# Antibody Fv variants against a Chlorobium thioesterase

Target, a thioesterase from Chlorobium: MSTEGTRFAISMEVRPEDIDLMGHVNNIVYLRWVQEAAVAHWNTLAPSEERETIVWVVRRHEIDYKRPAFSGDPLKAETWIGNATRFAFDRHTAIINVSSSRILALSRTVWCPIDRKTGRPADVSPAVRDLFSIPA

Starting Fv, with heavy (HC) and light (LC) chains each numbered sequentially: VH: EVQLVQSGAEVKKPGSSVKVSCKASGYTSNNYYINWVRQAPGQGLEWMGEIYLGEGYAFYAQKFQGRVTITADKSTSTAYMELSSLRSEDTAVYYCAREDFDYGDYDALDYWGQGTTVTVSS VL: DIQMTQSPSSLSASVGDRVTITCRISENIYNYLAWYQQKPGKAPKLLIYAANNLWDGVPSRFSGSGSGTDFTLTISSLQPEDFATYYCQHNYKRPSTFGQGTKLEIK

Modelled complex:
């Protein structure tokens, strides 16, 4: 898997309610952006059959905060899937200030695919794994 | 003890390329940037670009855009800087330097490689 | 690109002198400024990070001050080993840039 050219990106807007009393974006908001990027990536690339049958649940978030974000900052989230097992998928996300080109936060999120009907772990087919550039 | 060890000196002809390596040791994670900084004889320090080793994000100074490529190999903790279409004014000492990935307080180049002299001559 | 101007470009001083070197920046970089010392034939060494924090192992006679657009490096009592070239650097946004350097020579 290449670390460039396979990444999915979204733009984000800072909402007034996202700003804490210190004038910075609240740390919890970064996790909202991480989740929004993951959802958008899945909804854009996954076939409709998989979107209807698989529900993704988070098992773990790890996030490192590097720099604050402020109202008016032009932000994007870049996300990709790194290592994966049968039922655990490591998703990486970088929150980036577009004007400064600085990384504001980096996350690793462990996502688990669940069959919507049975509630049990679901397999993600090799074809879908290829769409997401998931290593073998 | 963090160490950055660079590849040896190079003599190159105009129009060719050079690739300098920078191997990190004594550090157990890839959560840092490697910056590339050069210094022509008798001149100051010039930032060329950087790469975040963890995720492979590379950024370049505009002056070098299109001529420089910065890459990394996480498995060997090694960063590479390749400069193409060499000119005599590219004669310089090329340094790699570490920028630790810390929130708020630690945006400086704390450990430096020994430098790699690149001489471009006809 | 952010412009960084060091003053003076060179300085002669005697052991025991108090020395100040300034760095002026073309836009607000908050505290994302570092100071480096370089001796001939050697790689630079970090002295000060985040404008005013002393790097591990650096003598307490070195100090940094300022924020925003105006920064100062001070050596309170110059020692023989302090004769070197000094650089400021911002790491606020890309591209990062260095000042032109200040050469500190023995008088």
């Amino acid at each position: 898997m290449s670390t460039e050219g396979t990444r999915f990106a979204i733009s984000m807007e800072v909402r007034p309610e996202d700003i804490d009393l210190m004038g910075h974006v609240n740390n919890i908001v970064y996790l909202r952006w991480v989740q929004e990027a993951a959802v958008a990536h899945w909804n854009t690339l996954a076939p409709s059959e998989e979107r209807e049958t698989i529900v993704w649940v988070v098992r773990r978030h790890e996030i490192d905060y590097k720099r604050p974000a402020f109202s008016g900052d032009p932000l994007k989230a870049e996300t990709w899937i790194g290592n994966a097992t049968r039922f655990a998928f490591d998703r990486h996300t970088a929150i980036i200030n577009v004007s400064s080109s600085r990384i504001l936060a980096l996350s690793r999120t462990v996502w688990c695919p669940i069959d919507r009907k049975t509630g049990r772990p679901a397999d993600v087919s090799p074809a879908v794994r290829d769409l997401f550039s998931i290593p073998a | 003890e963090v160490q950055l060890v660079q590849s040896g000196a190079e003599v190159k002809k105009p129009g060719s390329s050079v690739k300098v390596s920078c191997k990190a040791s004594g550090y157990t994670s890839n959560n840092y940037y490697i910056n590339w900084v050069r210094q022509a004889p008798g001149q100051g320090l010039e930032w060329m670009g950087e790469i975040y080793l963890g995720e492979g994000y590379a950024f370049y100074a505009q002056k070098f855009q299109g001529r420089v490529t910065i890459t990394a190999d996480k498995s060997t903790s090694t960063a590479y800087m390749e400069l193409s279409s060499l000119r005599s004014e590219d004669t310089a000492v090329y340094y790699c330097a570490r920028e630790d990935f810390d929130y708020g307080d630690y945006d400086a180049l704390d450990y430096w490689g020994q430098g790699t002299t690149v001489t471009v001559s006809s | 690109d952010i412009q960084m101007t060091q003053s003076p470009s060179s300085l002669s001083a005697s052991v025991g002198d108090r020395v100040t070197i300034t760095c002026r920046i073309s836009e607000n970089i908050y505290n994302y400024l570092a100071w480096y010392q370089q001796k001939p034939g050697k790689a630079p060494k970090l002295l000060i990070y985040a404008a005013n924090n002393l790097w591990d192992g650096v003598p307490s006679r070195f100090s940094g001050s300022g924020s925003g657009t105006d920064f100062t490096l001070t050596i309170s009592s110059l020692q023989p080993e302090d004769f070197a070239t000094y650089y400021c650097q911002h790491n606020y946004k890309r591209p990062s840039t260095f000042g032109q350097g200040t050469k500190l020579e023995i008088k």

Every structure and outcome here is a computed view of the interface, not a laboratory measurement.

## CDR-H2 and CDR-L3

Step 1. The variant with HC Y57S and F59L and LC Y92R and K93I is predicted to bind about as tightly as the starting design, which remains the running best. HC 57 gives up hydrogen bonds to target R7 and E78 and contact with W80, A94, I96 and I103. The pose shifts, and new salt bridges, including LC R92 to target D73, may compensate.

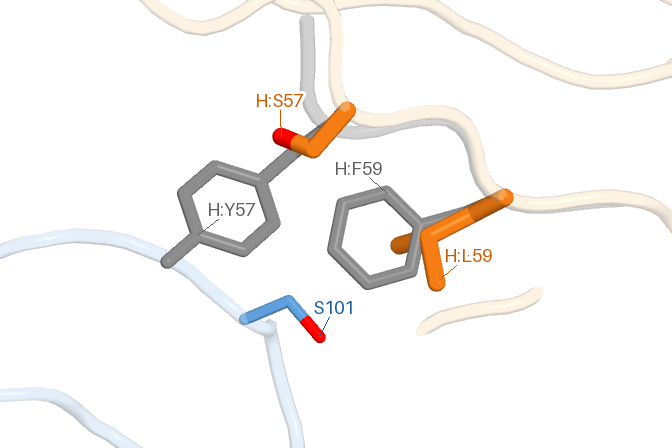
HC Y57S and F59L near target S101, with the old binder laid onto the new pose (old side chains gray, new orange, target blue). These views use one predicted model apiece and draw its polar contacts as dashes; the discussion ignores those that don't recur across predictions.

Step 2. In the LC Y92H and R94V variant, the modelled bond with the target is stronger, and both changes are kept. LC R94 lay close to the like-charged target R102. Valine removes that charge while retaining the backbone hydrogen bond to target S100 and contact with S101. LC 92 still bonds to target R67 through the backbone. Relieved repulsion is plausible, though neither change is isolated.

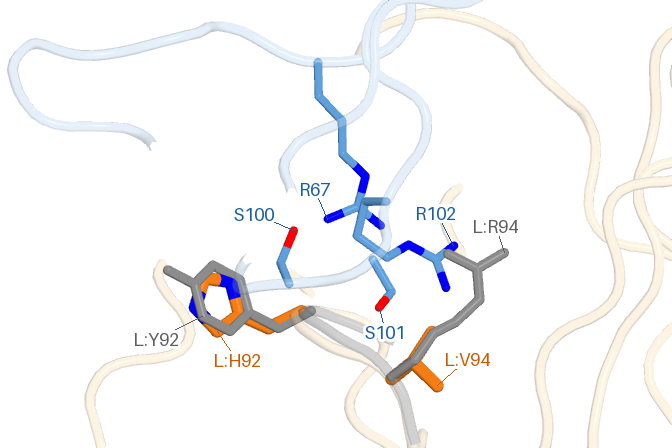
LC R94V and Y92H with target R67, S100, S101 and R102.

Step 3. With HC G54H, Y57F and Y103W and LC N91P, the complex is predicted to weaken sharply, and no reliable placement emerges. Phenylalanine lacks the hydroxyl suited to target R7 and E78, and proline cannot replace the LC N91 hydrogen bond to target R102. Either loss could contribute.

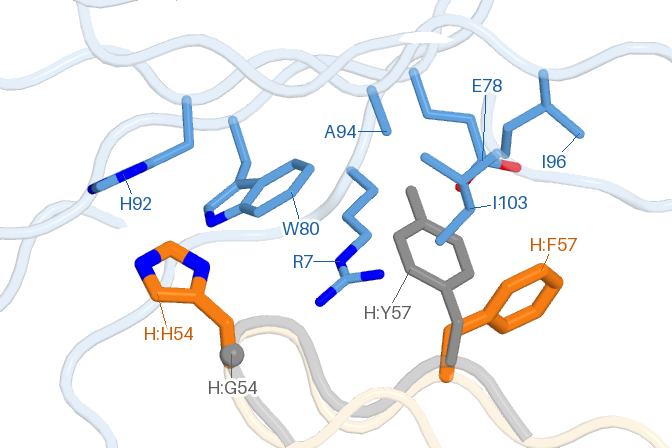
HC Y57F and G54H laid onto the earlier pose, near target R7, E78, W80 and I103.

Step 4. The mutant with HC Y57R, F101M and D107Y and LC K93N should bind far less avidly than the running best. Its pose is uncertain, so only the old contacts offer clues. Arginine would bring positive charge near target R7, and tyrosine cannot form the salt bridges HC D107 made with target K66 and R67.

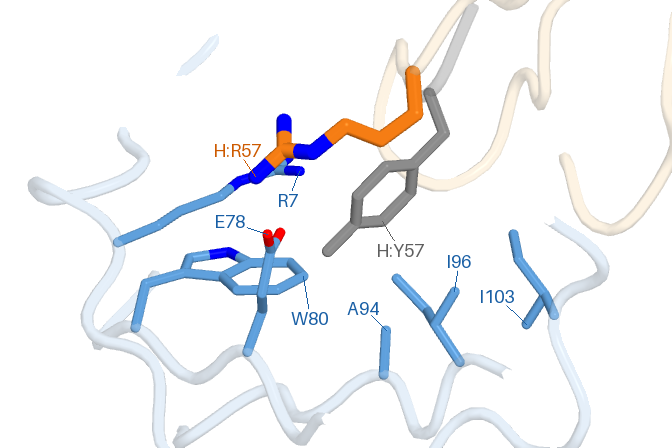
HC Y57R laid onto the earlier pose, near target R7, E78, W80 and I96.

Step 5. The HC A58I and F59Y variant is predicted to bind more tightly and becomes the running best. HC 59 still rests against target S101, and the tyrosine adds a hydrogen bond to that residue's backbone. This is the likelier source of the gain, since HC 58 makes no lasting target contact, although isoleucine could help shape the loop.

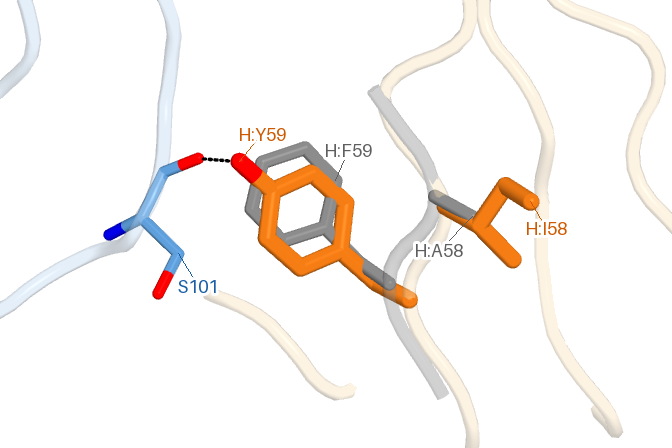
HC F59Y and A58I beside target S101.

## CDR-H3 and neighboring loops

Step 6. In the HC F101A and LC N91S variant, the computed bond is weaker than in the running best. The HC F101 ring lay against target K66, I103 and L106, whereas alanine makes only a backbone hydrogen bond to K66. LC S91 drops the hydrogen bond to target R102. New polar contacts from HC N31 and E99 apparently do not make up the difference.

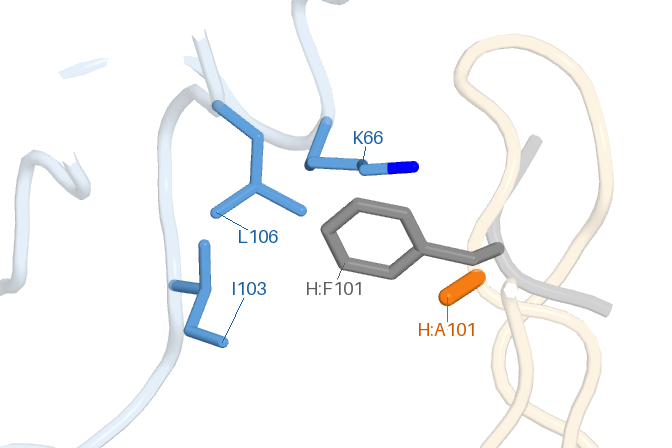
HC F101A with target K66, I103 and L106.

Step 7. With HC N31Y and LC N91Q, the modelled complex weakens. HC 31 only grazes target D64 with either side chain. LC Q91 keeps the backbone hydrogen bond to target R67 but loses the bond to R102, which gains a salt bridge from HC E99. These mixed effects do not clearly explain the decline.

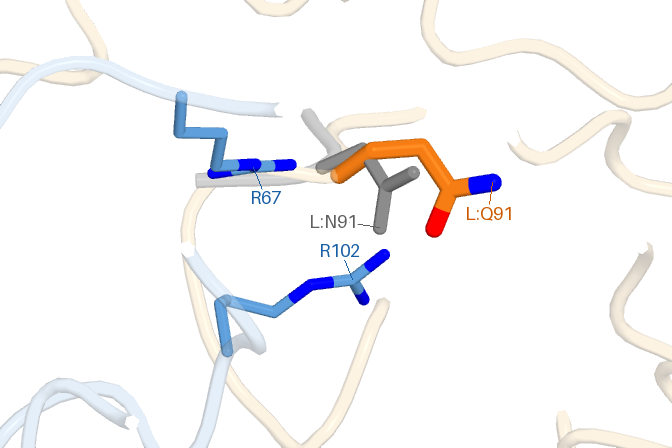
LC N91Q with target R67 and R102.

Step 8. The mutant with HC N31Y, F101D and D107S and LC K93A should bind much as the running best does, and it is not adopted. HC D101 trades hydrophobic contact with target I103 and L106 for a salt bridge to K66, while HC S107 loses the bridge to target R67. Charge pairing may thus substitute for the ring. LC A93 still meets target S100.

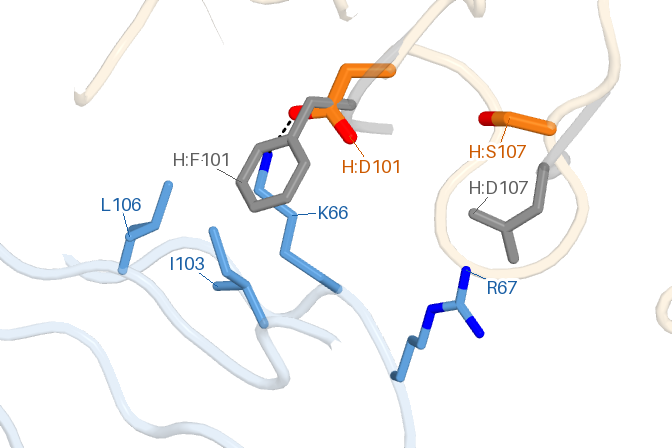
HC F101D and D107S with target K66, R67, I103 and L106.

## CDR-H2 and CDR-H3 at the target's strands

Step 9. The variant with HC Y52V, E55V and Y103K and LC N91Q is predicted to bind more tightly, and all four changes are carried forward. HC 52 switches from target L106 to I103. HC V55 keeps the backbone hydrogen bond to target R7 and offers W80 and L106 a nonpolar neighbor in place of a carboxylate.

HC K103 leaves target D64, and LC Q91 again gives up target R102. Meanwhile, HC N31, Y33 and E99 gain contacts with target L106, R102 and K66, respectively. A better hydrophobic fit may underlie the gain, but no single change can be credited.

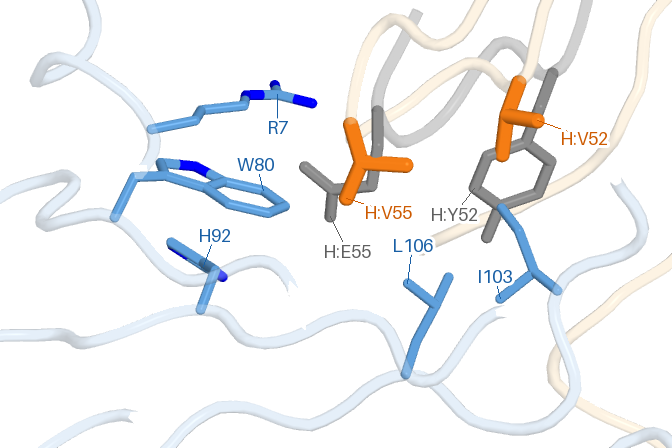
HC E55V and Y52V with target R7, W80, I103 and L106.

Step 10. In the HC Y57I and F101H variant, the predicted bond is far weaker, with no dependable pose. Both changes alter broad aromatic contacts: HC Y57 covered the target patch around W80 and hydrogen-bonded to E78, while HC F101 reached target D64, K66, I103, A105 and L106. Disturbing both at once may leave too little to anchor the Fv.

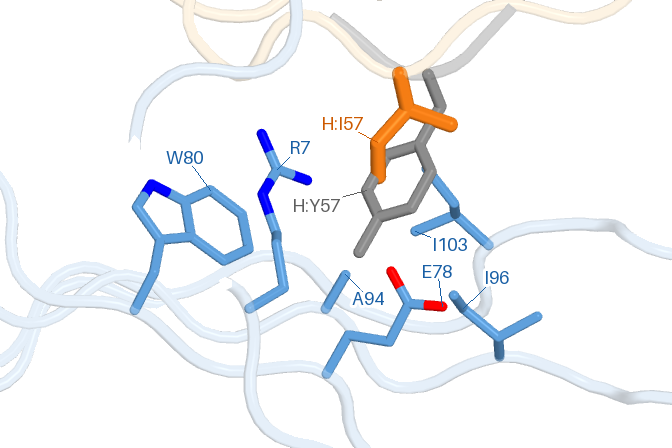
HC Y57I near target R7, E78, W80, A94, I96 and I103.

Step 11. With HC V52Y and F101H, the complex is expected to weaken. The restored tyrosine meets target I103 and L106 and hydrogen-bonds to K66. However, the more polar HC H101 only brushes K66, and HC E99 and D100 lose their bonds to that lysine. This loosening of CDR-H3 probably outweighs the added contacts.

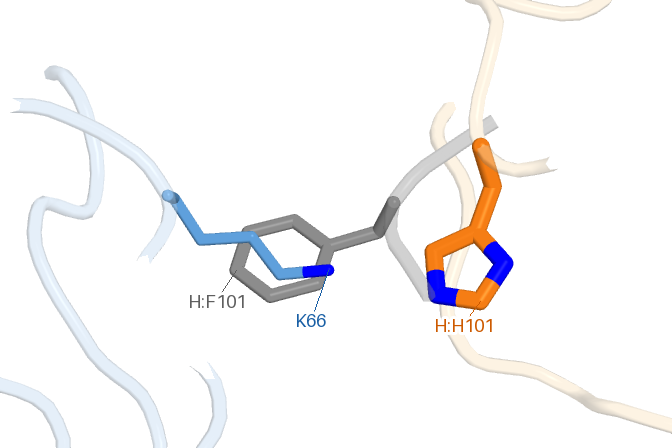
HC F101H beside target K66, with the old binder laid onto the new pose.

## CDR-H2 and the light chain at the target's loops

Step 12. The mutant with HC Y57I and Y59F and LC Q91S and H92Y should bind less avidly than the running best. HC I57 reaches only target W80 and I103 and cannot hydrogen-bond to E78, while HC F59 loses the bond to target S101. Both LC positions keep their backbone bonds to target R67, suggesting that the cost lies mainly in CDR-H2.

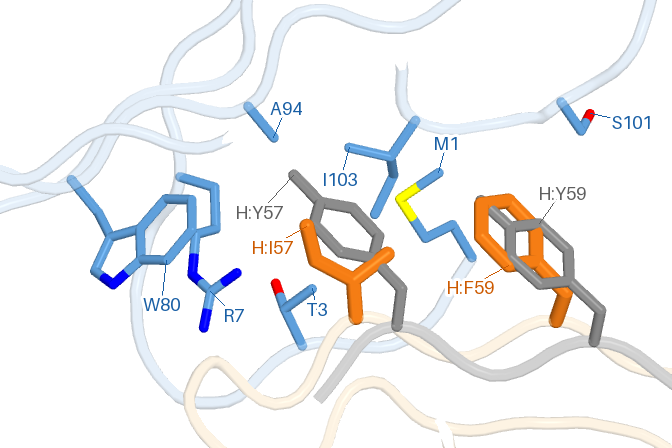
HC Y57I and Y59F with target R7, W80, S101 and I103.

Step 13. The variant with HC I34M and Y59F and LC V94A and S96L is predicted to bind less tightly. HC F59 and LC A94 lose their hydrogen bonds to target S101 and S100, retaining only glancing contact. LC L96 newly meets target R102, but the HC D107 salt bridge to it disappears, and HC 34 stays off the target. A looser hold on this loop is the likely cause.

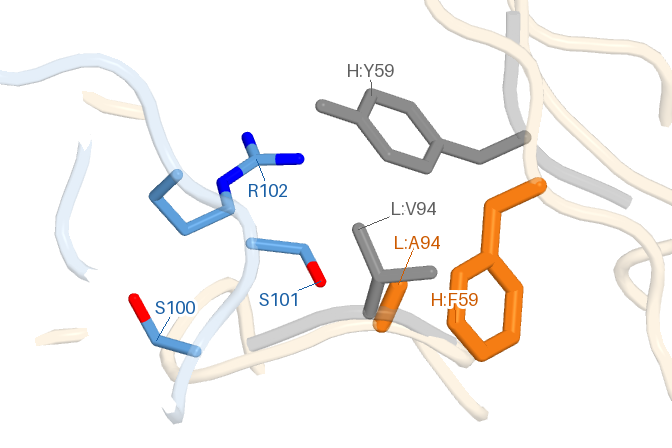
LC V94A and HC Y59F with target S100, S101 and R102.

## The target's basic residues and their surroundings

Step 14. In the HC Y59D, D100T, Y106W and D107I variant, the computed bond is much weaker, and the Fv cannot be placed reliably. HC D107 formed salt bridges with target K66, R67 and R102, and HC 100 and 106 made backbone hydrogen bonds to K66. Removing two acids near this basic cluster, along with the HC Y59 ring, plausibly undermines binding.

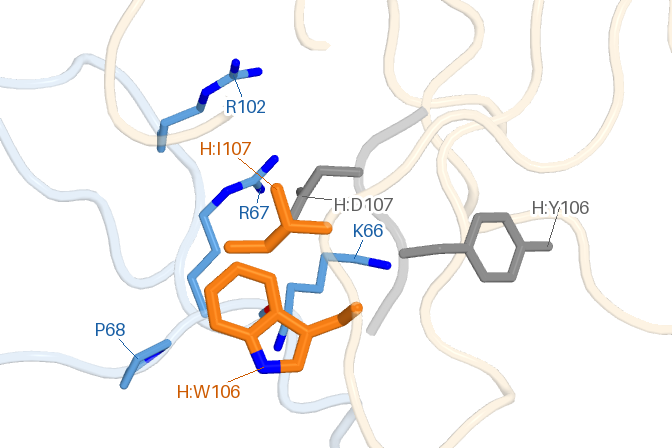
HC D107I and Y106W near target K66, R67, P68 and R102.

Step 15. With HC G54L and Y57Q and LC Y32E and V94R, the complex is predicted to weaken severely, leaving its arrangement unresolved. The changes remove aromatic rings that faced target W80 and R67 and return a positive charge near target R102. Leucine may also strain CDR-H2 where glycine allowed flexibility. Their separate effects are unknown.

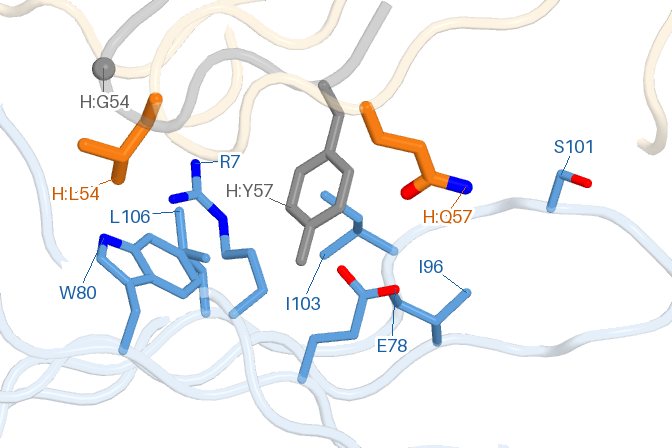
HC Y57Q and G54L near target R7, E78, W80 and L106.

Step 16. The HC F101Y and D102Y mutant should bind less avidly than the running best. Both tyrosines hydrogen-bond to target D64, and the like-charge pairing of HC D102 with it disappears. Yet HC 101 loses target I103 and A105, so the ring may be drawn away from its hydrophobic seat.

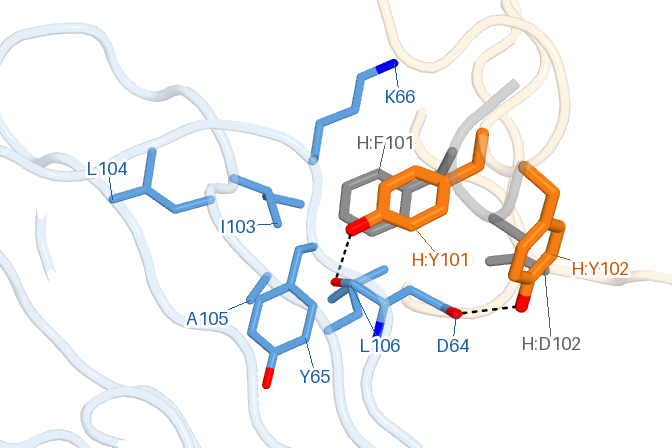
HC F101Y and D102Y with target D64, K66, I103, A105 and L106.

Step 17. The variant with HC G54D and Y59S and LC Y32G and V94M is predicted to bind far less tightly. HC S59 and LC G32 no longer reach target S101 and R67, and HC D54 finds no partner. LC M94 keeps the backbone bond to target S100 and extends to R102, which apparently cannot offset the lost rings.

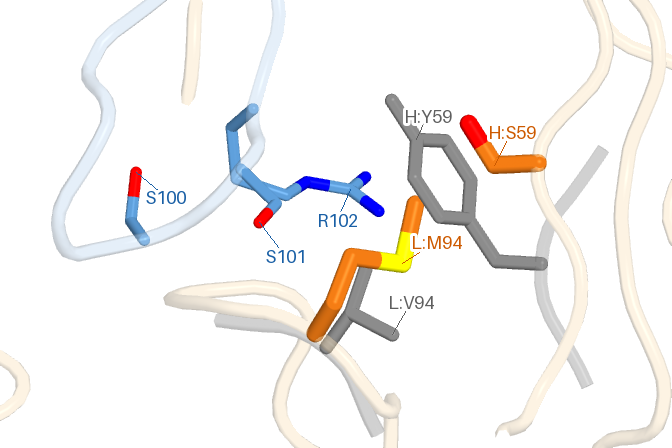
LC V94M and HC Y59S with target S100, S101 and R102.

## The interface as a whole

The overall best is the step 9 design, carrying HC Y52V, E55V, A58I, F59Y and Y103K and LC N91Q, Y92H and R94V. It is predicted to bind far better than the start, with moderate confidence in the modelled interface.

Its sequence: VH: EVQLVQSGAEVKKPGSSVKVSCKASGYTSNNYYINWVRQAPGQGLEWMGEIVLGVGYIYYAQKFQGRVTITADKSTSTAYMELSSLRSEDTAVYYCAREDFDKGDYDALDYWGQGTTVTVSS VL: DIQMTQSPSSLSASVGDRVTITCRISENIYNYLAWYQQKPGKAPKLLIYAANNLWDGVPSRFSGSGSGTDFTLTISSLQPEDFATYYCQHQHKVPSTFGQGTKLEIK

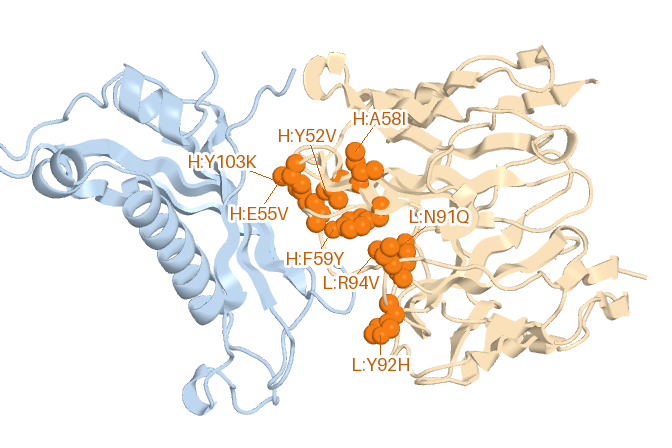
The final complex, with the target pale blue, the binder pale orange and side chains that differ from the start as orange spheres.

On the target's hydrophobic surface around W80, I96, I103 and L106, the predictions favor valines at HC 52 and 55, tyrosine at HC 57 and phenylalanine at HC 101. The rings are not indispensable: HC S57 and D101 each appear in a variant that holds level while gaining salt bridges.

At target S100 and S101, they favor tyrosine at HC 59 and a compact, uncharged valine at LC 94, each making a hydrogen bond to the target's backbone. The basic target residues K66, R67 and R102 suit acids at HC 99 and 107, with LC Y32 against R67 and backbone bonds from HC 100 and 106 and LC 91 and 92.

The predictions argue against arginine at LC 94, histidine at HC 101, bulky uncharged residues at HC 107, and replacing HC G54 or LC Y32. All of these were tried only in combination, so the evidence is firmest against disturbing several anchoring contacts at once.